A lysine in one strand of the target plays a double role at this site: it hydrogen-bonds to the backbone of the binder's CDR3 loop and also gives a leucine of that loop a surface to rest on. The target is the bacterial large ribosomal subunit protein uL24, and the binder is a nanobody.

Target sequence: MKIKTGDKVKVLSGREEVKGKVGKVIQVMHNKKSKKDYVVVEGVNMRKKHIRAGRGQAGQIVELPAPIHISNVMLIDPKTNKPTRVSYTQEGGEKKRIAKKSGEFLD

Starting nanobody: QLQLVESGGGLVQAGGSLRLSCTASGSSLLMGWFRQGPGKEREFVAYIYSYDGRTYYADSVKGRFTISRDNAKNTLYLQMNSLKSEDTAVYYCAALPSFFSEELVWGKGTRVTVSS

Computed backbone of the complex, before any changes:
Amino acid sequence: MKIKTGDKVKVLSGREEVKGKVGKVIQVMHNKKSKKDYVVVEGVNMRKKHIRAGRGQAGQIVELPAPIHISNVMLIDPKTNKPTRVSYTQEGGEKKRIAKKSGEFLD
Amino acid sequence: QLQLVESGGGLVQAGGSLRLSCTASGSSLLMGWFRQGPGKEREFVAYIYSYDGRTYYADSVKGRFTISRDNAKNTLYLQMNSLKSEDTAVYYCAALPSFFSEELVWGKGTRVTVSS
Repeated sequence: MKIKTGDKVKVLSGREEVKGKVGKVIQVMHNKKSKKDYVVVEGVNMRKKHIRAGRGQAGQIVELPAPIHISNVMLIDPKTNKPTRVSYTQEGGEKKRIAKKSGEFLD
Repeated sequence: QLQLVESGGGLVQAGGSLRLSCTASGSSLLMGWFRQGPGKEREFVAYIYSYDGRTYYADSVKGRFTISRDNAKNTLYLQMNSLKSEDTAVYYCAALPSFFSEELVWGKGTRVTVSS
């Protein structure tokens, strides 16, 4: 997975109030049918959602960060604090993410 | 596959305190507590956003109950003070796993009995 929970990302595209915003990824989701990947970014793309407590119960309206397609965000290198692409390397038999330009480990 | 396990219920005298815990097996956007008293429908108690810690309370518990979360332990708490007989209920932990979830995931509940 290129983007993981806890990563800092920048929103590259979308509505003006969302584009350019930076935040922490709080959830990563995969839709098996569409094969699309989404991220939920803290404080970004806030929307109201009605959730139901149970059968016959009045629901609650909550404000949640709505998913953003993974192609619309870019990882922020924690060392340089700049946007970066992600590459991979093998270390000790494990696949590790690295920031492409800086070479810093992201894990 | 998110699983919620409550604990901490029991018998307590009116005016007393009790702390409920709920351990989650995975991440969620929102966690909360609901309760169902004898002969009553399940009702909202409190919820907390997983990502920023903002809290919301039902009017009936405001000022007496405190919801909190320990992110390191992935555990939700409900501190219940100044308990009244009307607080007697089975308390359920609940979570919203993702934005696309249509329903809350529920624990099995923990019984709280407040004696006069």

Residues are numbered sequentially along each chain, not by an antibody scheme. The lysine is target K49, and the site around it is mostly strand, with nonpolar side chains such as I26, M29, I51, V62 and L64. All structures and binding outcomes here are computer predictions, not measurements.

## Y51F

The first mutant, Y51F, removes a hydroxyl from CDR2 and leaves predicted affinity about the same. Phenylalanine lies against target I26, E42 and P65 just as tyrosine does, which suggests that the ring does most of the work. The starting design remains the baseline.

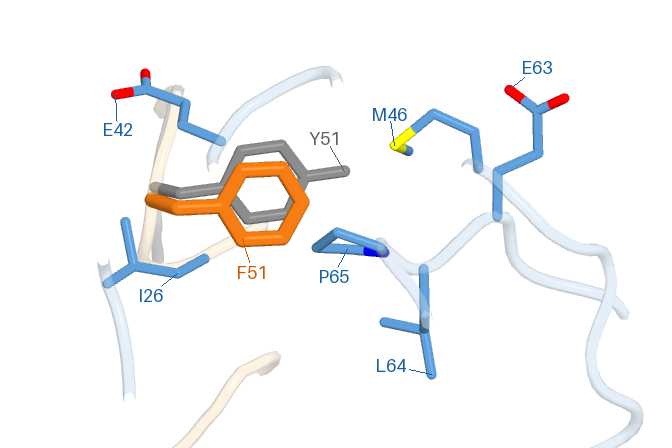
Y51F is shown near target I26, E42 and P65, with the old side chain gray, the new one orange and target residues blue. Dashes in these pictures mark polar contacts in a single prediction; some don't hold up in repeat predictions, and the text doesn't count them.

## L104Q

L104Q, late in CDR3, scores level with the baseline and is not kept. Glutamine preserves the leucine's contact with target I51 and adds a hydrogen bond to the backbone of target R52. Elsewhere, binder Y47 gains target Q60, while binder L29 and Y49 lose target L64 and V62, respectively. The gains and losses may simply cancel.

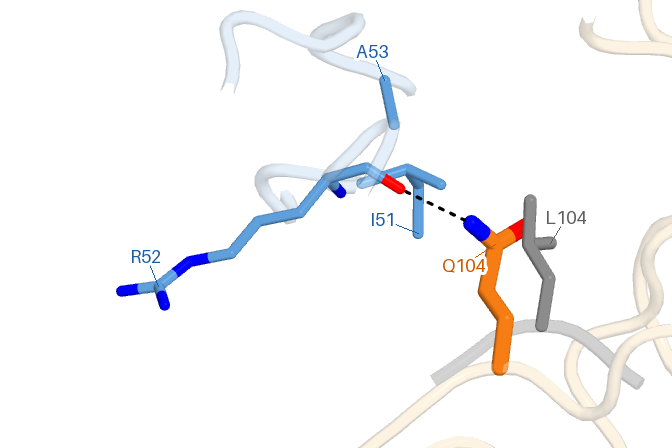
L104Q is shown with target I51, R52 and A53.

## S98N

With S98N in CDR3, predicted affinity rises. Both serine and asparagine sit against target M29, but the neighbouring binder F99 now also reaches target R47. The benefit may therefore come from a small adjustment in how the loop settles. This mutant becomes the baseline.

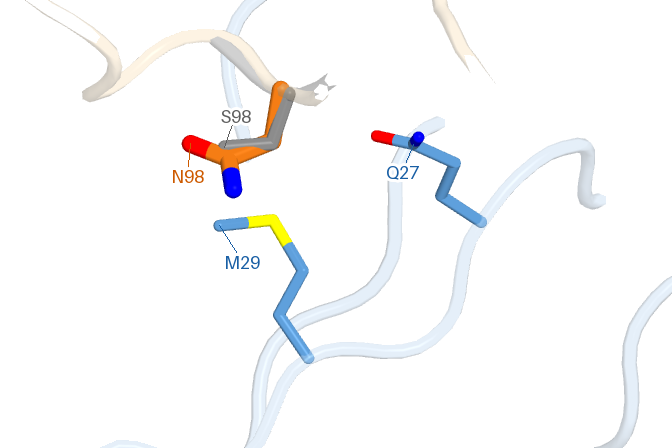
S98N appears beside target Q27 and M29.

## S101A

The CDR3 substitution S101A makes no appreciable difference to predicted binding. This position hydrogen-bonds to target K49 through its backbone, and alanine keeps that bond. The hydroxyl seems dispensable, but removing it gains nothing, so serine stays.

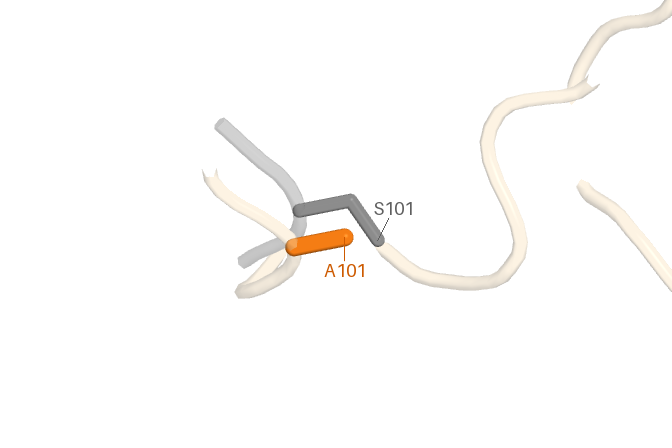
S101A is shown with no target residue close enough to draw.

## Y51L

Y51L exchanges the CDR2 ring for a branched aliphatic side chain and is predicted to impair binding. Tyrosine spans target I26, E42 and P65, whereas leucine reaches only I26. Since phenylalanine is tolerated here, the likely requirement is the breadth of an aromatic ring, which hydrophobicity alone cannot replace. The baseline keeps tyrosine.

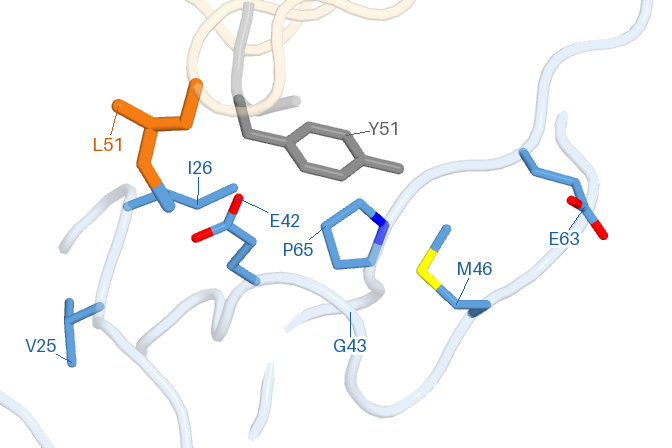
Y51L is drawn among target residues including I26, E42 and P65.

## L29T

The CDR1 mutant L29T is predicted to bind more weakly and is set aside. In the baseline, leucine nestles against target I26, Q27 and L64; threonine retains only L64. A shorter, more polar side chain probably leaves this largely nonpolar patch poorly covered.

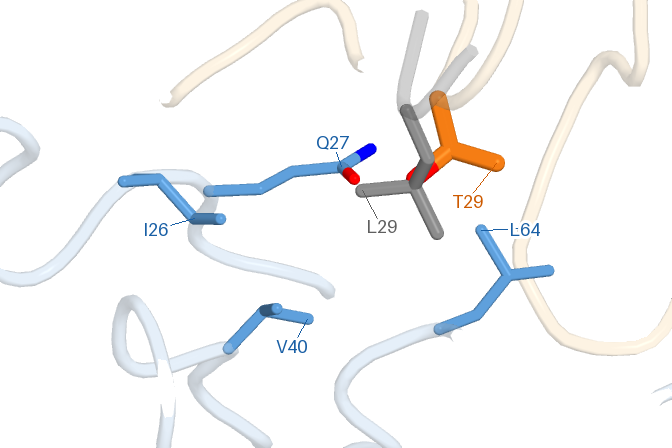
L29T is shown with target I26, Q27, V40 and L64.

## S50T

S50T adds a methyl group in CDR2 and is predicted to improve binding. Neither residue makes a persistent contact with the target, so the contacts do not explain the result. A beta-branched residue might steady the backbone between binder Y49 and Y51, but that is conjecture. The baseline is now S50T/S98N.

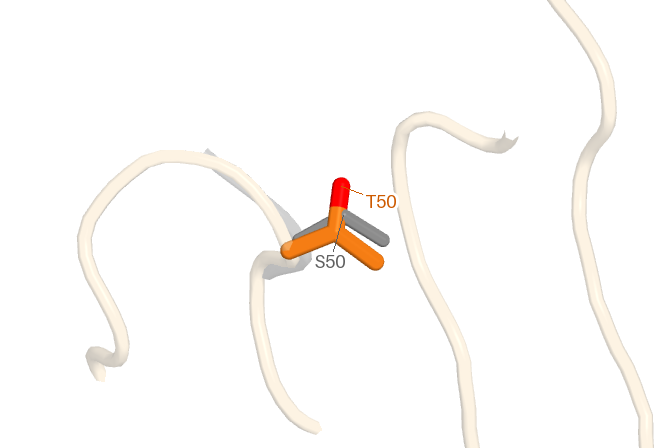
S50T appears without target residues, as none is near enough to draw.

## N98H

Predicted affinity holds steady with N98H. Histidine leans on target M29 as asparagine does, and its ring finds no new partner. There appears to be room for the extra bulk but no reward for it, and asparagine is retained.

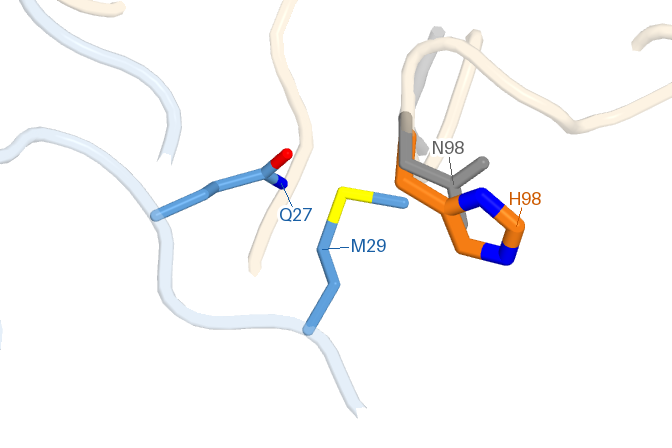
N98H is shown next to target Q27 and M29.

## S101K

S101K introduces a long, positively charged side chain and scores about the same as the baseline. The bond from the binder backbone to target K49 persists. With serine, alanine and lysine all behaving alike, this position seems to contribute through its main chain. Serine is carried forward.

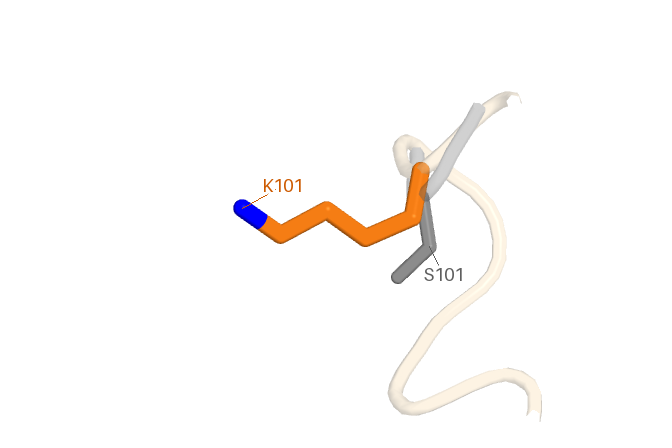
S101K is seen in close-up, with no target residue in drawing range.

## S27Y

Placing an aromatic ring in CDR1 with S27Y has little effect on predicted binding. Serine hydrogen-bonds to target Q27, while tyrosine gives up that bond and lies against the same residue. The trade of a polar interaction for surface contact looks roughly even, and the baseline is unchanged.

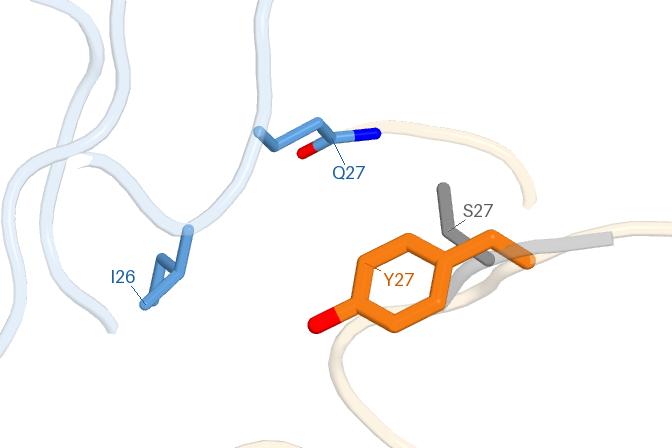
S27Y is drawn with target I26 and Q27.

## L29Q

With L29Q, predicted affinity falls. Glutamine forms a hydrogen bond to target Q27 but loses the leucine's packing against target I26, Q27 and L64. An amide can already bond well to water, so the new bond probably repays little of that loss. Threonine and glutamine both point to a preference for nonpolar bulk here, and leucine stays.

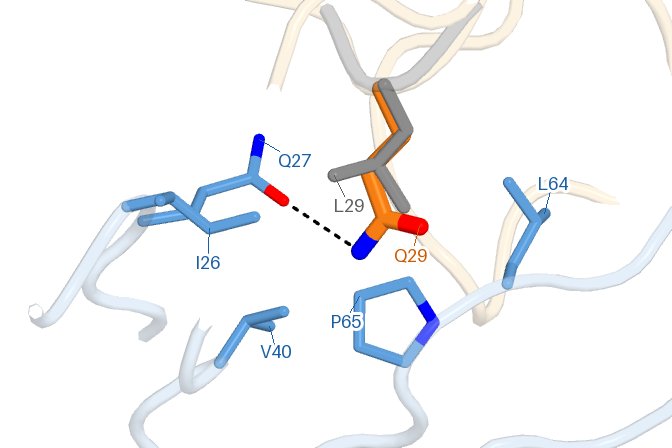
L29Q is shown among target I26, Q27, V40, L64 and P65.

## N98Q

N98Q lengthens the amide side chain by a methylene and is predicted to bind about as tightly as the baseline. Contact with target M29 remains, and binder Y47 picks up target Q60 without evident benefit. Asparagine, histidine and glutamine are thus comparable, perhaps because each offers a polar group larger than serine's. Asparagine remains in place.

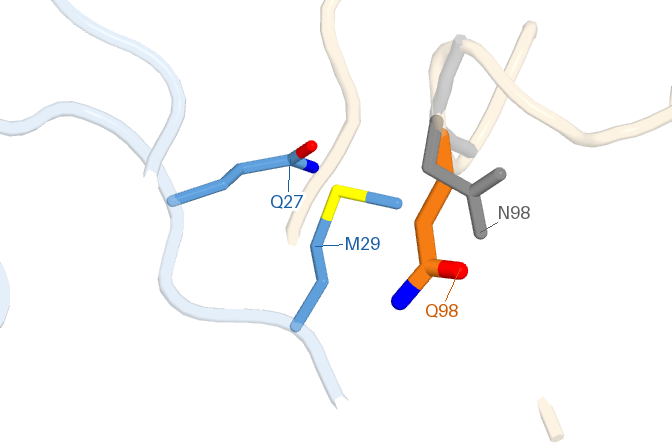
N98Q appears alongside target Q27 and M29.

## Y49T

Y49T replaces a large aromatic residue at the start of CDR2 with a small one, and it scores above the baseline. Tyrosine lies against target E63 and L64 and hydrogen-bonds to the E63 backbone; threonine only grazes target V62 and L64. However, binder L30 and Y47 now both meet target I51, and Y47 also reaches target Q60. Removing the ring plausibly lets the surrounding surface seat better, outweighing the lost bond. The baseline becomes Y49T/S50T/S98N.

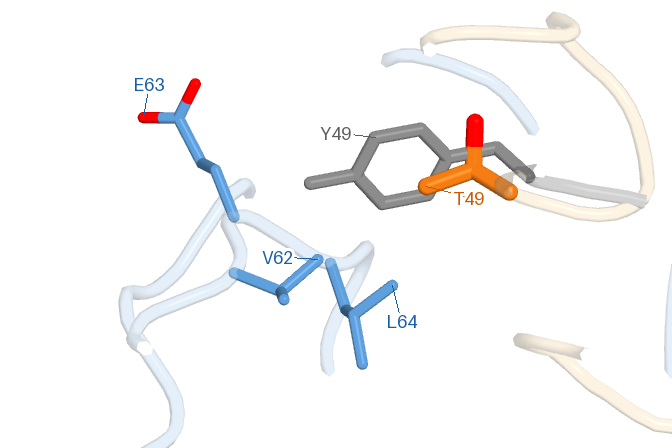
Y49T is shown with target V62, E63 and L64.

## F99Y

Adding a hydroxyl in CDR3 with F99Y leaves predicted affinity essentially unchanged. The residue keeps its backbone bond to target K49 and its packing against K49 and L64 through P67, but loses target R47. Binder Y56 gains a bond to the target E63 backbone, and binder L104 meets target A53. Against that, binder L96 loses target I51, and binder S101 loses its bond to K49. The rearrangement seems to balance out, and phenylalanine is kept.

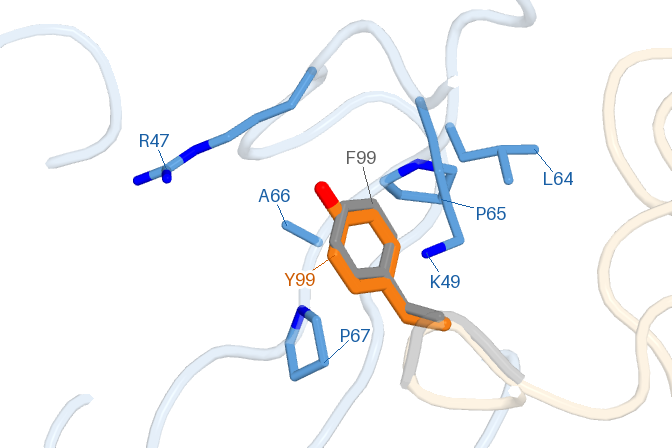
F99Y is drawn with target R47, K49 and L64 through P67.

## F100L

The CDR3 mutant F100L scores on a par with the baseline and is not adopted. Phenylalanine covers target M29, Y38 and P67, while leucine touches only M29, and binder F99 also loses target P65. The contacts do not explain why this costs so little; those lost may be of minor importance.

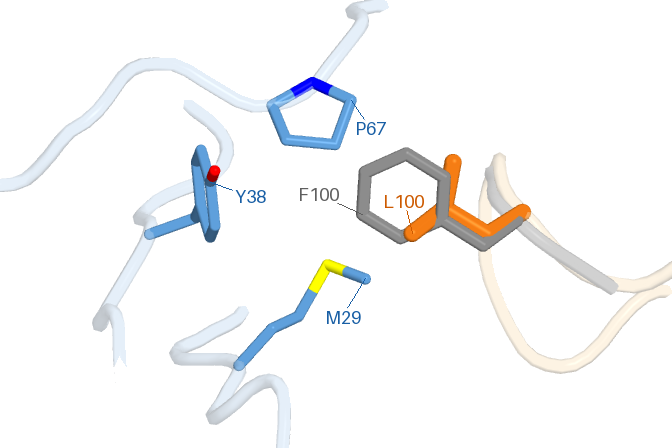
F100L is shown beside target M29, Y38 and P67.

## S27N

S27N is predicted neither to improve nor to impair binding. Serine's hydrogen bond to target Q27 gives way to one from asparagine to the backbone of target I26, and binder L30 loses contact with target I51. As with tyrosine, a different way of meeting this strand appears to serve equally well, so serine stays.

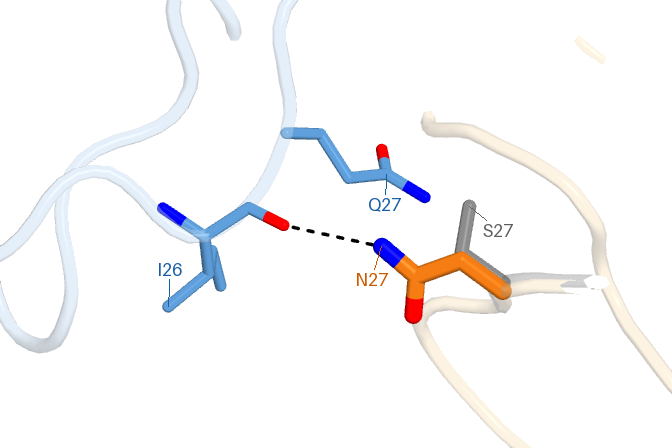
S27N appears with target I26 and Q27.

## What the target asks of a binder

The best design of the series is Y49T/S50T/S98N. It is predicted to bind far more tightly than the start, although confidence in its modelled interface is only moderate.

Final sequence: QLQLVESGGGLVQAGGSLRLSCTASGSSLLMGWFRQGPGKEREFVAYITTYDGRTYYADSVKGRFTISRDNAKNTLYLQMNSLKSEDTAVYYCAALPNFFSEELVWGKGTRVTVSS

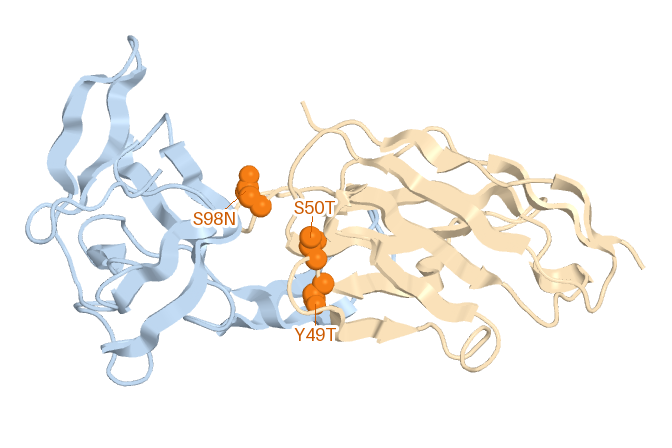
The whole final complex is shown with the target pale blue, the binder pale orange and the side chains of Y49T/S50T/S98N as orange spheres.

The predictions favor broad nonpolar coverage of the target's strands, supported by backbone hydrogen bonds. Binder F99 lies across target R47, K49 and L64 through P67, while binder L30, Y47, L96 and L104 gather around target I51. The backbones of binder F99 and S101 hold target K49. Framework residues F34, R42, F44 and W106 extend the interface to target A53, Q57 and Q60, though no mutant tests them.

On the binder, the predictions favor an aromatic ring at 51, facing target I26 and E42, and leucine at 29, although that leucine touches only target Q27 in the final model. They prefer threonine to tyrosine at 49 and to serine at 50, and asparagine or a comparable polar residue at 98, against target M29. Positions 27, 100, 101 and 104 tolerate the substitutions tried, and 99 accepts either phenylalanine or tyrosine. The predictions argue against trading the ring at 51 for leucine, placing a polar residue at 29, or keeping a bulky tyrosine at 49 for the sake of its hydrogen bond.